How does a binder grip a surface where greasy side chains sit among charged ones, and where glycines offer little but backbone? That is the problem posed by this site on large ribosomal subunit protein bL27, a patch of loops and strands. Covering nonpolar atoms is generally favorable, but a polar group that loses its water needs a new partner. All structures and binding outcomes here are computational predictions, and none has been measured.

Target sequence: MATKKSGGSSCNGRDSAGRRLGIKKNGKVIPGNIIVRQRGTKFHPGRNVGMGKDHTIFAKIEGWVKFRKSVNKKTFIDILPADNIQVSA

Starting nanobody sequence: QLQLVESGGGLVQPGGSLRLSCEASGFTVSEMIMGWYRQAPGKQRELVAFITSVGLIYYADSVKGRFTISRDNAKNTVYLQMNSLRPEDTAIYYCAAARDDHPDNKWYWGKGTPVTVSS

Predicted starting complex, target first:
């Protein structure tokens, strides 16, 4: 039987979102850095951390990313402030 | 060469409005974290607002509801609309840019534009 060139794109709908989910930044961050892209709330915003409508977790301040588990097994993300003994920009 | 040029500052009475502009060259504002910071005399520079490369926006609590950050990608420009200005908003306002996923976490700063809110 002839193999017609398969119609339909097999990659539409992708897939793109899936490829970019997960932890995007660890360690030192600045305000506005994306820390996690996620579909639901696998990670929750903690201290100095914001969450967008799409559940993207981002830093509100400069500092260090720390992951913290609660007693309910939820994982929160905090930003520990950089030691700001000197903040002369 | 990366450059940020602020404009739109000036003297305004309490309750008034100003719109600050930050025109960028050497990079595309939609690919960066773009922000506004301010520094009053004798105080530390503080974050006012930022808009990320993916469109997430954050405002400091002291300006939320009064200030609006936006960008115009065709003009490679970021704006800060400041409404209901108060004397405590008096400062030099700086435009700032940073790469989102770059390991060096470097900020690029404009020269600043002064804003004075006074009767």
């Amino acid at each position: 039987m002839a193999t017609k060139k398969s119609g339909g794109s097999s990659c539409n709908g992708r897939d793109s979102a899936g490829r970019r989910l997960g932890i995007k930044k660890n360690g030192k961050v600045i305000p506005g850095n994306i820390i996690v892209r996620q579909r639901g709330t696998k990670f929750h915003p903690g201290r100095n951390v914001g969450m967008g409508k799409d559940h993207t977790i981002f830093a509100k301040i400069e500092g260090w990313v720390k992951f913290r588990k609660s007693v309910n097994k939820k994982t929160f993300i905090d930003i520990l402030p950089a030691d700001n003994i000197q903040v002369s920009a | 060469q990366l450059q940020l040029v602020e404009s739109g500052g000036g003297l305004v009475q309490p309750g008034g409005s100003l719109r600050l502009s930050c025109e960028a060259s050497g990079f595309t504002v939609s690919e960066m974290i773009m922000g506004w910071y301010r520094q009053a005399p004798g105080k530390q520079r503080e974050l006012v607002a930022f808009i990320t490369s993916v469109g997430l926006i954050y405002y400091a609590d002291s300006v939320k509801g009064r200030f609006t950050i936006s960008r115009d990608n065709a003009k490679n420009t970021v704006y800060l609309q400041m409404n209901s200005l108060r004397p405590e908003d008096t400062a030099i306002y700086y435009c700032a840019a940073a790469r989102d996923d770059h390991p060096d976490n470097k900020w690029y700063w404009g020269k600043g534009t002064p804003v004075t809110v006074s009767s």

Residues are numbered sequentially along each chain, with no antibody scheme, and CDR1 to CDR3 are the nanobody's binding loops. Each variant is built from and compared with the best so far, called the working design.

## Design 1: position 32

The starting binder has no reliable placement on the target, so its Met32, in CDR1, has no assignable contacts. After Met32→Tyr, does it bind more or less avidly?

Result: Apparently neither; predicted binding is about the same. With an aromatic ring replacing the flexible thioether, the placement stays uncertain. The start remains the working design.

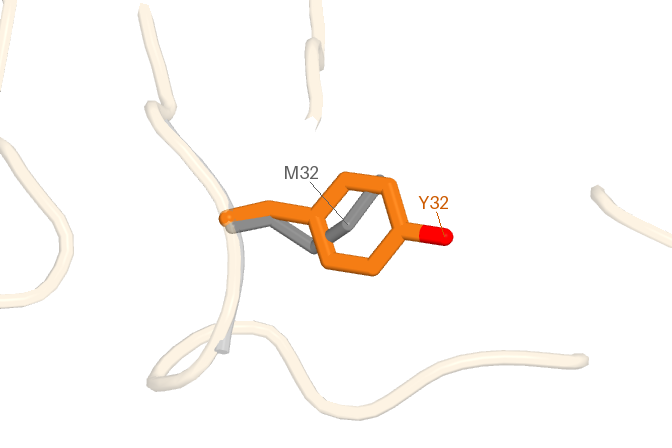
Met32→Tyr, with no target residue near enough to draw; close-ups show the old side chain in gray, the new in orange and target residues in blue. In every panel, a dashed line is a polar contact in that particular model; the text goes by what most predictions agree on, which may be fewer bonds.

## Design 2: position 33

The binder's next residue, Ile33, also lacks assignable contacts. What is your verdict on Ile33→Leu: a help, a hindrance, or neither?

Result: A predicted help, and Leu33 is kept. The binder now takes a defined position, with Leu33 against target Ile30 and Gly32. Leucine is the same size as isoleucine but branches farther from the backbone, so the gain probably comes from shape.

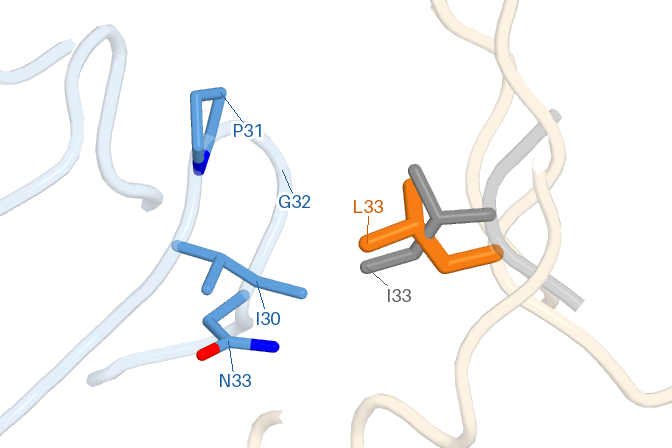
Ile33→Leu beside target Ile30, Pro31, Gly32 and Asn33.

## Design 3: positions 56 and 107

Binder Leu56, in CDR2, rests on target Gly52, Thr56 and Phe58, while Trp107, in CDR3, covers target Ile30. Would switching to Leu56→Val + Trp107→Ser improve the binder?

Result: No, a large predicted setback, with no dependable placement. Both substitutions shrink side chains that touch the target, so lost nonpolar contact is plausible, though neither can be blamed alone.

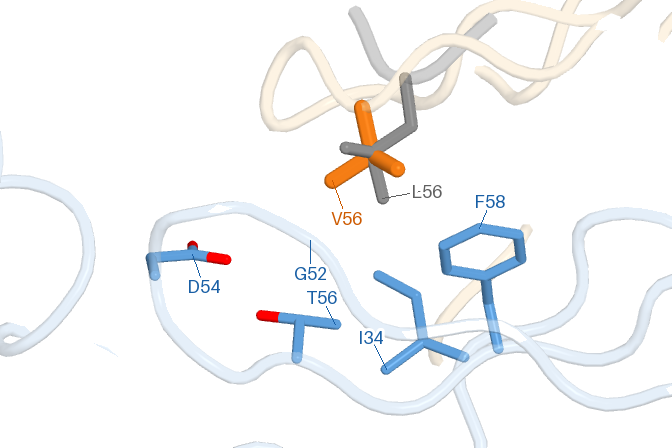
Leu56→Val with target Ile34, Gly52, Asp54, Thr56 and Phe58.

## Design 4: position 106

Lys106, in CDR3, makes no consistent contact with the target. What would you expect from Lys106→Val?

Result: Expect much weaker binding, as the modelled complex becomes uncertain. The contacts do not explain this. Perhaps valine, which branches next to the backbone, alters the loop's shape.

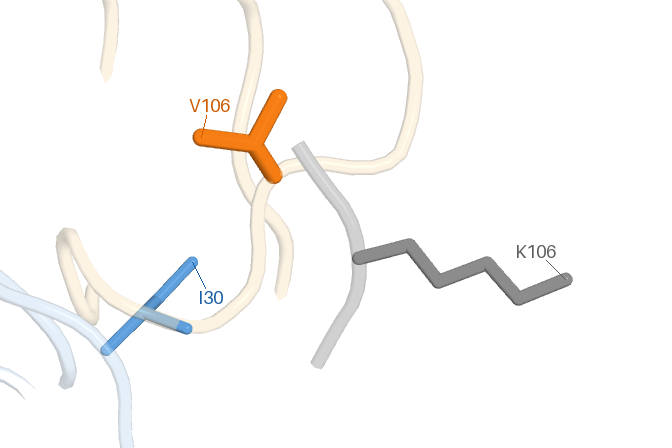
Lys106→Val laid onto the earlier design's pose, near target Ile30.

## Design 5: position 50

Phe50, in CDR2, lies against target Pro31, Gly32 and Phe58. Is Phe50→Trp harmful or helpful?

Result: Very harmful, by prediction, and the binder has no clear position. Tryptophan is still aromatic, but its double ring may be too large for a space bounded by rigid proline and bare backbone.

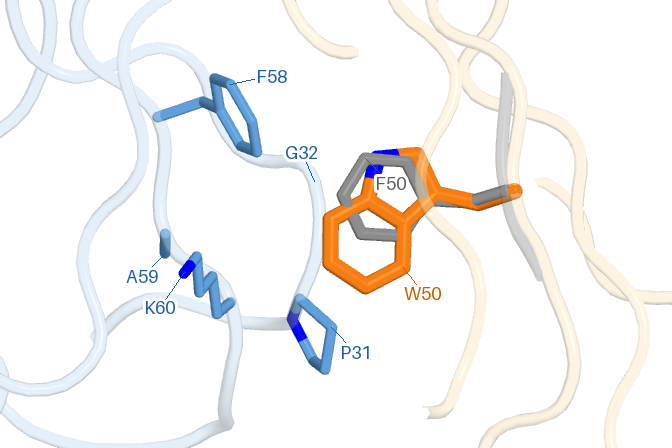
Phe50→Trp overlaid on the earlier pose, with target Pro31, Gly32 and Phe58.

## Design 6: position 100

Asp100, in CDR3, only brushes target Lys25, Gly32, Asn33 and Ile34. Is Asp100→Thr an upgrade?

Result: No, a steep predicted downgrade that leaves the complex unresolved. The substitution removes a negative charge, which may attract target Lys25 or help organize CDR3 even without close packing.

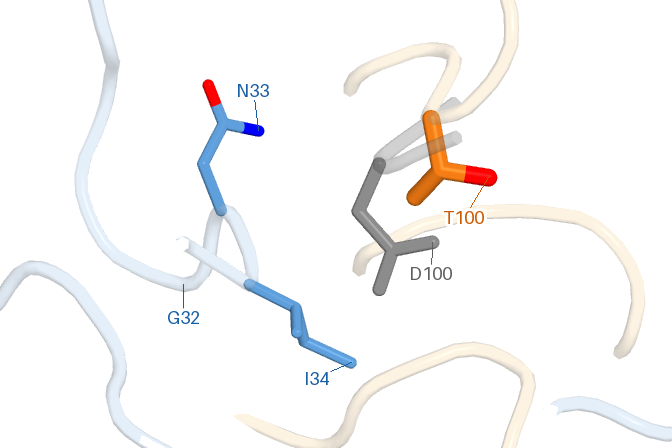
Asp100→Thr beside target Gly32, Asn33 and Ile34.

## Design 7: positions 103 and 105

In CDR3, Pro103 grazes target Lys25. Binder Asn105 hydrogen-bonds to target Lys25 and the backbone of target Lys28, and leans on target Ile30. After Pro103→Thr + Asn105→Gln, is binding more or less avid?

Result: Less avid, the prediction suggests, and no trustworthy placement emerges. Losing proline may loosen the loop, and a longer amide may miss its partners, but this pair cannot separate those effects.

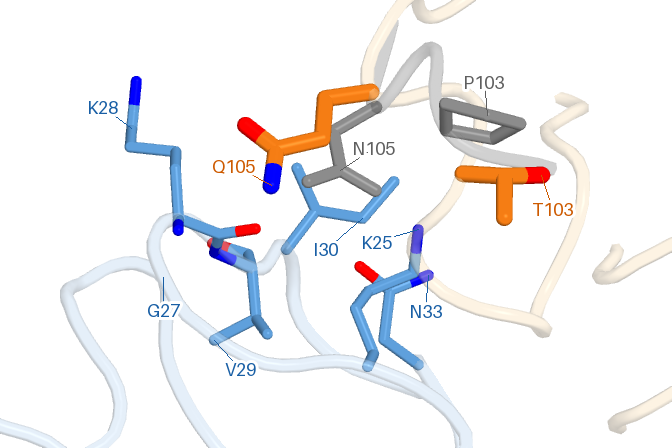
Pro103→Thr + Asn105→Gln on the earlier pose, with target Lys25, Lys28 and Ile30.

## Design 8: position 50

Return to binder Phe50 and its target partners Pro31, Gly32 and Phe58. Would you call Phe50→Asp a help, a hindrance, or neither?

Result: A severe predicted hindrance, with no settled arrangement. Aspartate probably gives up the ring's broad contact while putting a charge against a surface that cannot compensate it.

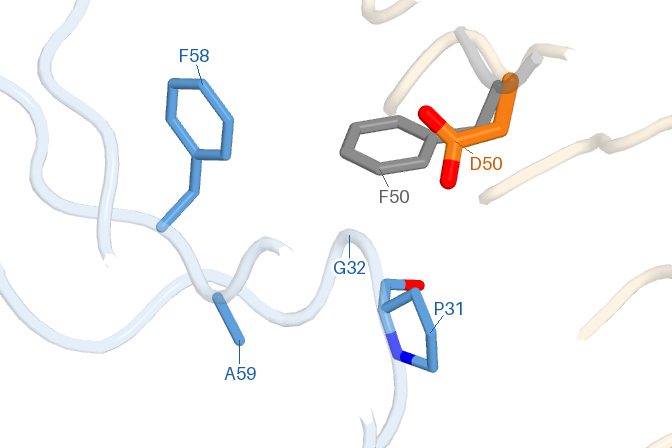
Phe50→Asp on the earlier pose, with target Pro31, Gly32, Phe58 and Ala59.

## Design 9: positions 56 and 102

Binder Leu56 touches target Gly52, Thr56 and Phe58, and His102, in CDR3, hydrogen-bonds through its backbone to target Lys25. Would adopting Leu56→Ile + His102→Asp improve the working design?

Result: Yes, a large predicted improvement, and both substitutions carry forward. Each new residue keeps the same partners, so the contacts alone do not explain the gain. Isoleucine may fit more snugly, or aspartate may attract target Lys25, but neither is tested alone.

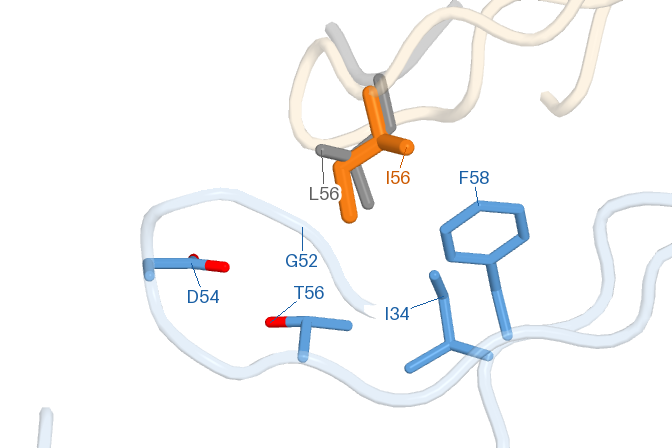
Leu56→Ile among target Ile34, Gly52, Asp54, Thr56 and Phe58.

## Design 10: position 54

Val54, in CDR2, makes glancing contact with target Ile34 and Arg37. What should you expect from Val54→Gln?

Result: Expect far weaker binding; the model no longer places the binder reliably. Such light contacts offer little explanation, although a longer, polar side chain may be hard to accommodate beside target Ile34.

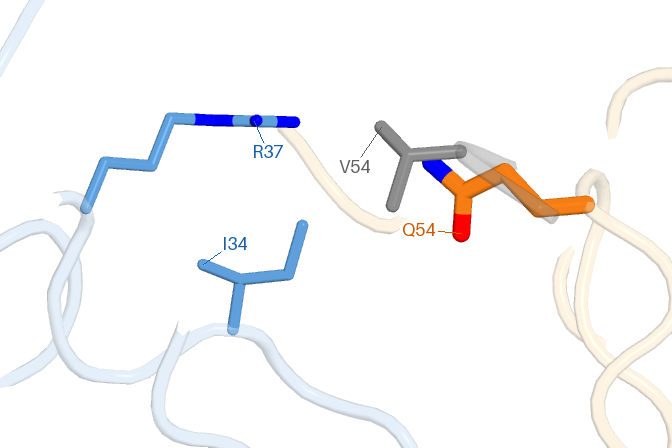
Val54→Gln near target Ile34 and Arg37.

## Design 11: position 56

Binder Ile56 now sits on target Gly52, Thr56 and Phe58. Is Ile56→Arg harmful or helpful?

Result: Strongly harmful in the prediction, which loses its defined complex. This strand surface accepts leucine and isoleucine, so it seems to suit a medium nonpolar side chain better than a long, charged one.

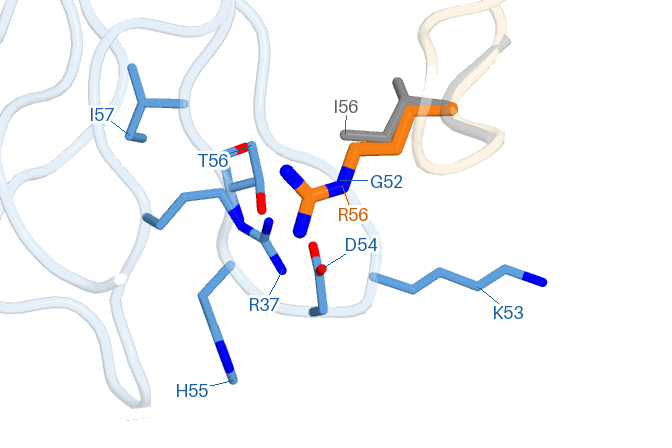
Ile56→Arg on the earlier pose, with target Arg37, Gly52, Asp54 and Thr56.

## Design 12: position 98

Ala98, in CDR3, just reaches target Ile30. Is Ala98→Leu an upgrade?

Result: No, a major computed downgrade, with the binder's position in doubt. Adding nonpolar bulk helps only where there is room, and leucine may crowd target Ile30 or the binder's own loops.

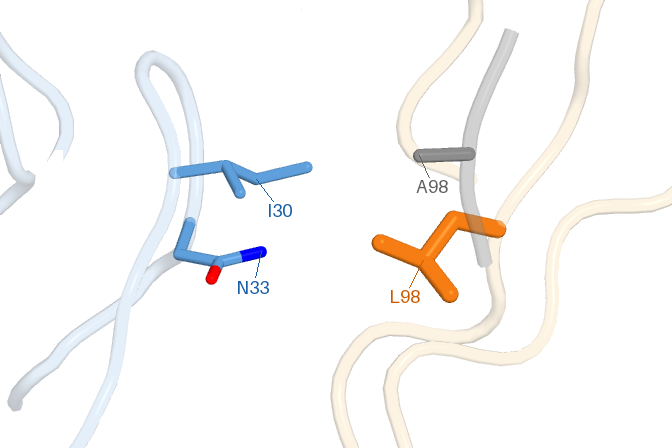
Ala98→Leu beside target Ile30 and Asn33.

## Design 13: position 105

Binder Asn105 still hydrogen-bonds to the target's Lys25 and Lys28 backbone while touching its Ile30. After Asn105→Gln alone, does the binder hold on more or less avidly?

Result: Far less avidly, by prediction, with no credible placement. This isolates one substitution from design 7, though on a newer working design. Glutamine carries the same amide one carbon farther out, which suggests that these hydrogen bonds depend on exact reach.

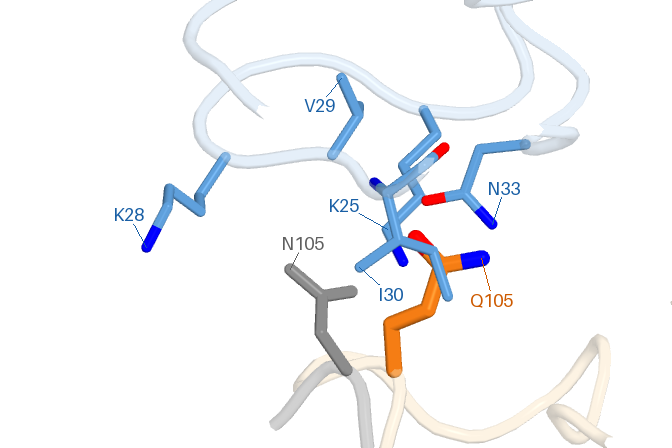
Asn105→Gln on the earlier pose, with target Lys25, Lys28 and Ile30.

## Design 14: position 107

Binder Trp107 lies against target Ile30. How do you judge Trp107→Arg: a help, a hindrance, or neither?

Result: A predicted help, and Arg107 joins the working design. It keeps contact with target Ile30 and adds a salt bridge to target Glu62. Arginine probably suits this boundary because its hydrocarbon stem can cover nonpolar surface while its tip pairs with the acid.

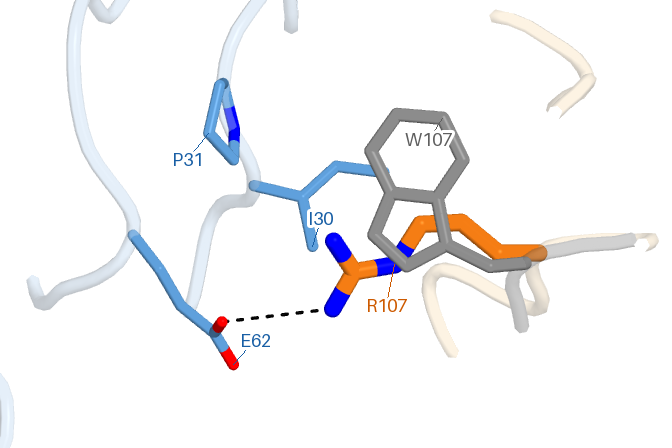
Trp107→Arg with target Ile30, Pro31 and Glu62.

## Design 15: position 107

Binder Arg107 engages both Ile30 and Glu62 of the target. Would moving to Arg107→Phe improve matters?

Result: No, a large computed setback. Phenylalanine still touches target Ile30, but the salt bridge is gone. Both aromatic residues tried here rank below arginine, supporting the inference that the charge pair matters.

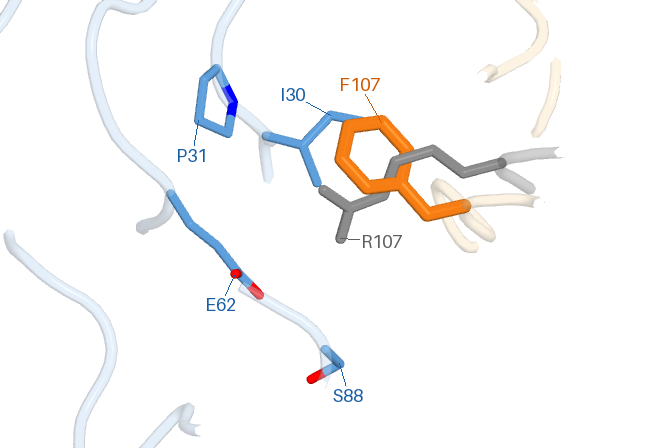
Arg107→Phe with target Ile30, Pro31, Glu62 and Ser88.

## Design 16: positions 50 and 52

In CDR2, Phe50 covers target Pro31, Gly32 and Phe58, while binder Thr52 meets target Gly32 and Ile34. What would you expect from Phe50→Tyr + Thr52→Val?

Result: Expect much weaker binding, with no well-defined complex. One substitution adds a hydroxyl and the other replaces a hydroxyl with a methyl. Either could disturb the close fit around target Gly32, and their shares are unknown.

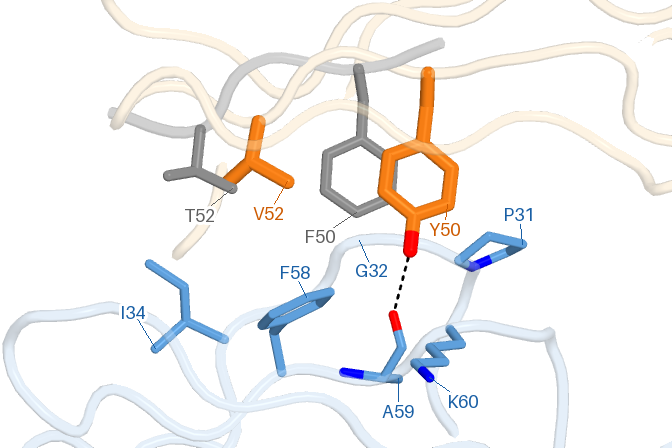
Phe50→Tyr + Thr52→Val with target Pro31, Gly32, Ile34 and Phe58.

## Design 17: position 52

Binder Thr52 nestles against target Gly32 and Ile34. Is Thr52→Phe harmful or helpful?

Result: Very harmful, according to the prediction, and the placement becomes unreliable. Glycine lets a partner approach the backbone closely, so there is probably no space for a ring where threonine fits.

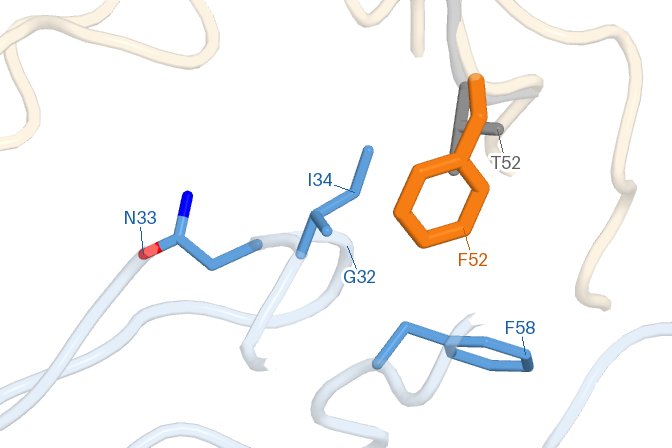
Thr52→Phe with target Gly32, Asn33, Ile34 and Phe58.

## What this target wants

The best overall is design 14, which carries Ile33→Leu + Leu56→Ile + His102→Asp + Trp107→Arg. It ranks far above the start, and its interface is predicted with confidence.

Final sequence: QLQLVESGGGLVQPGGSLRLSCEASGFTVSEMLMGWYRQAPGKQRELVAFITSVGIIYYADSVKGRFTISRDNAKNTVYLQMNSLRPEDTAIYYCAAARDDDPDNKRYWGKGTPVTVSS

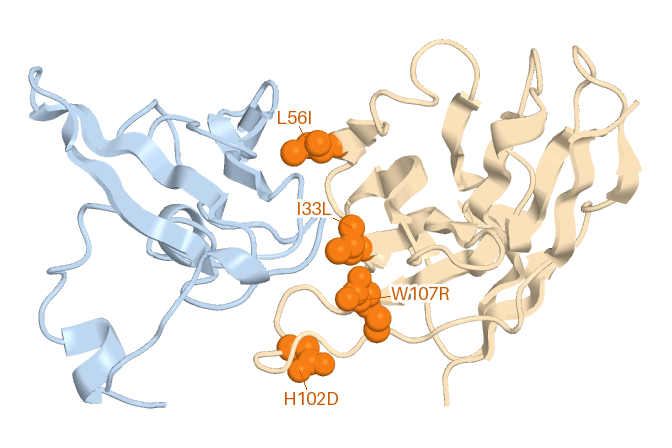
The final complex, with the target pale blue, the binder pale orange and side chains that differ from the start as orange spheres.

The predictions favor a closely fitted, mostly nonpolar center over the target's Ile30 to Ile34 loop and its Phe58. On the binder, that means leucine at 33, phenylalanine at 50, a small residue such as threonine at 52, and a medium aliphatic one such as isoleucine at 56. Two binder residues that are never varied extend this surface: framework Leu47 on target Pro31, and Tyr58 of CDR2 on target Phe58 and Lys60.

Around that center, the predictions favor precise polar partners from CDR3. The short amide of binder Asn105 reaches the target's Lys25 and Lys28 backbone, and binder Arg107 pairs with target Glu62 while covering target Ile30. Binder Asp102, introduced together with Ile56, keeps a backbone hydrogen bond to target Lys25.

In the binder, the predictions disfavor aspartate at 50, arginine at 56, extra bulk at 50, 52 or 98, a longer amide at 105, and an aromatic ring in place of Arg107. They also favor keeping Val54, Asp100 and Lys106, which touch the target little or not at all, yet whose tested replacements each carry a large predicted cost.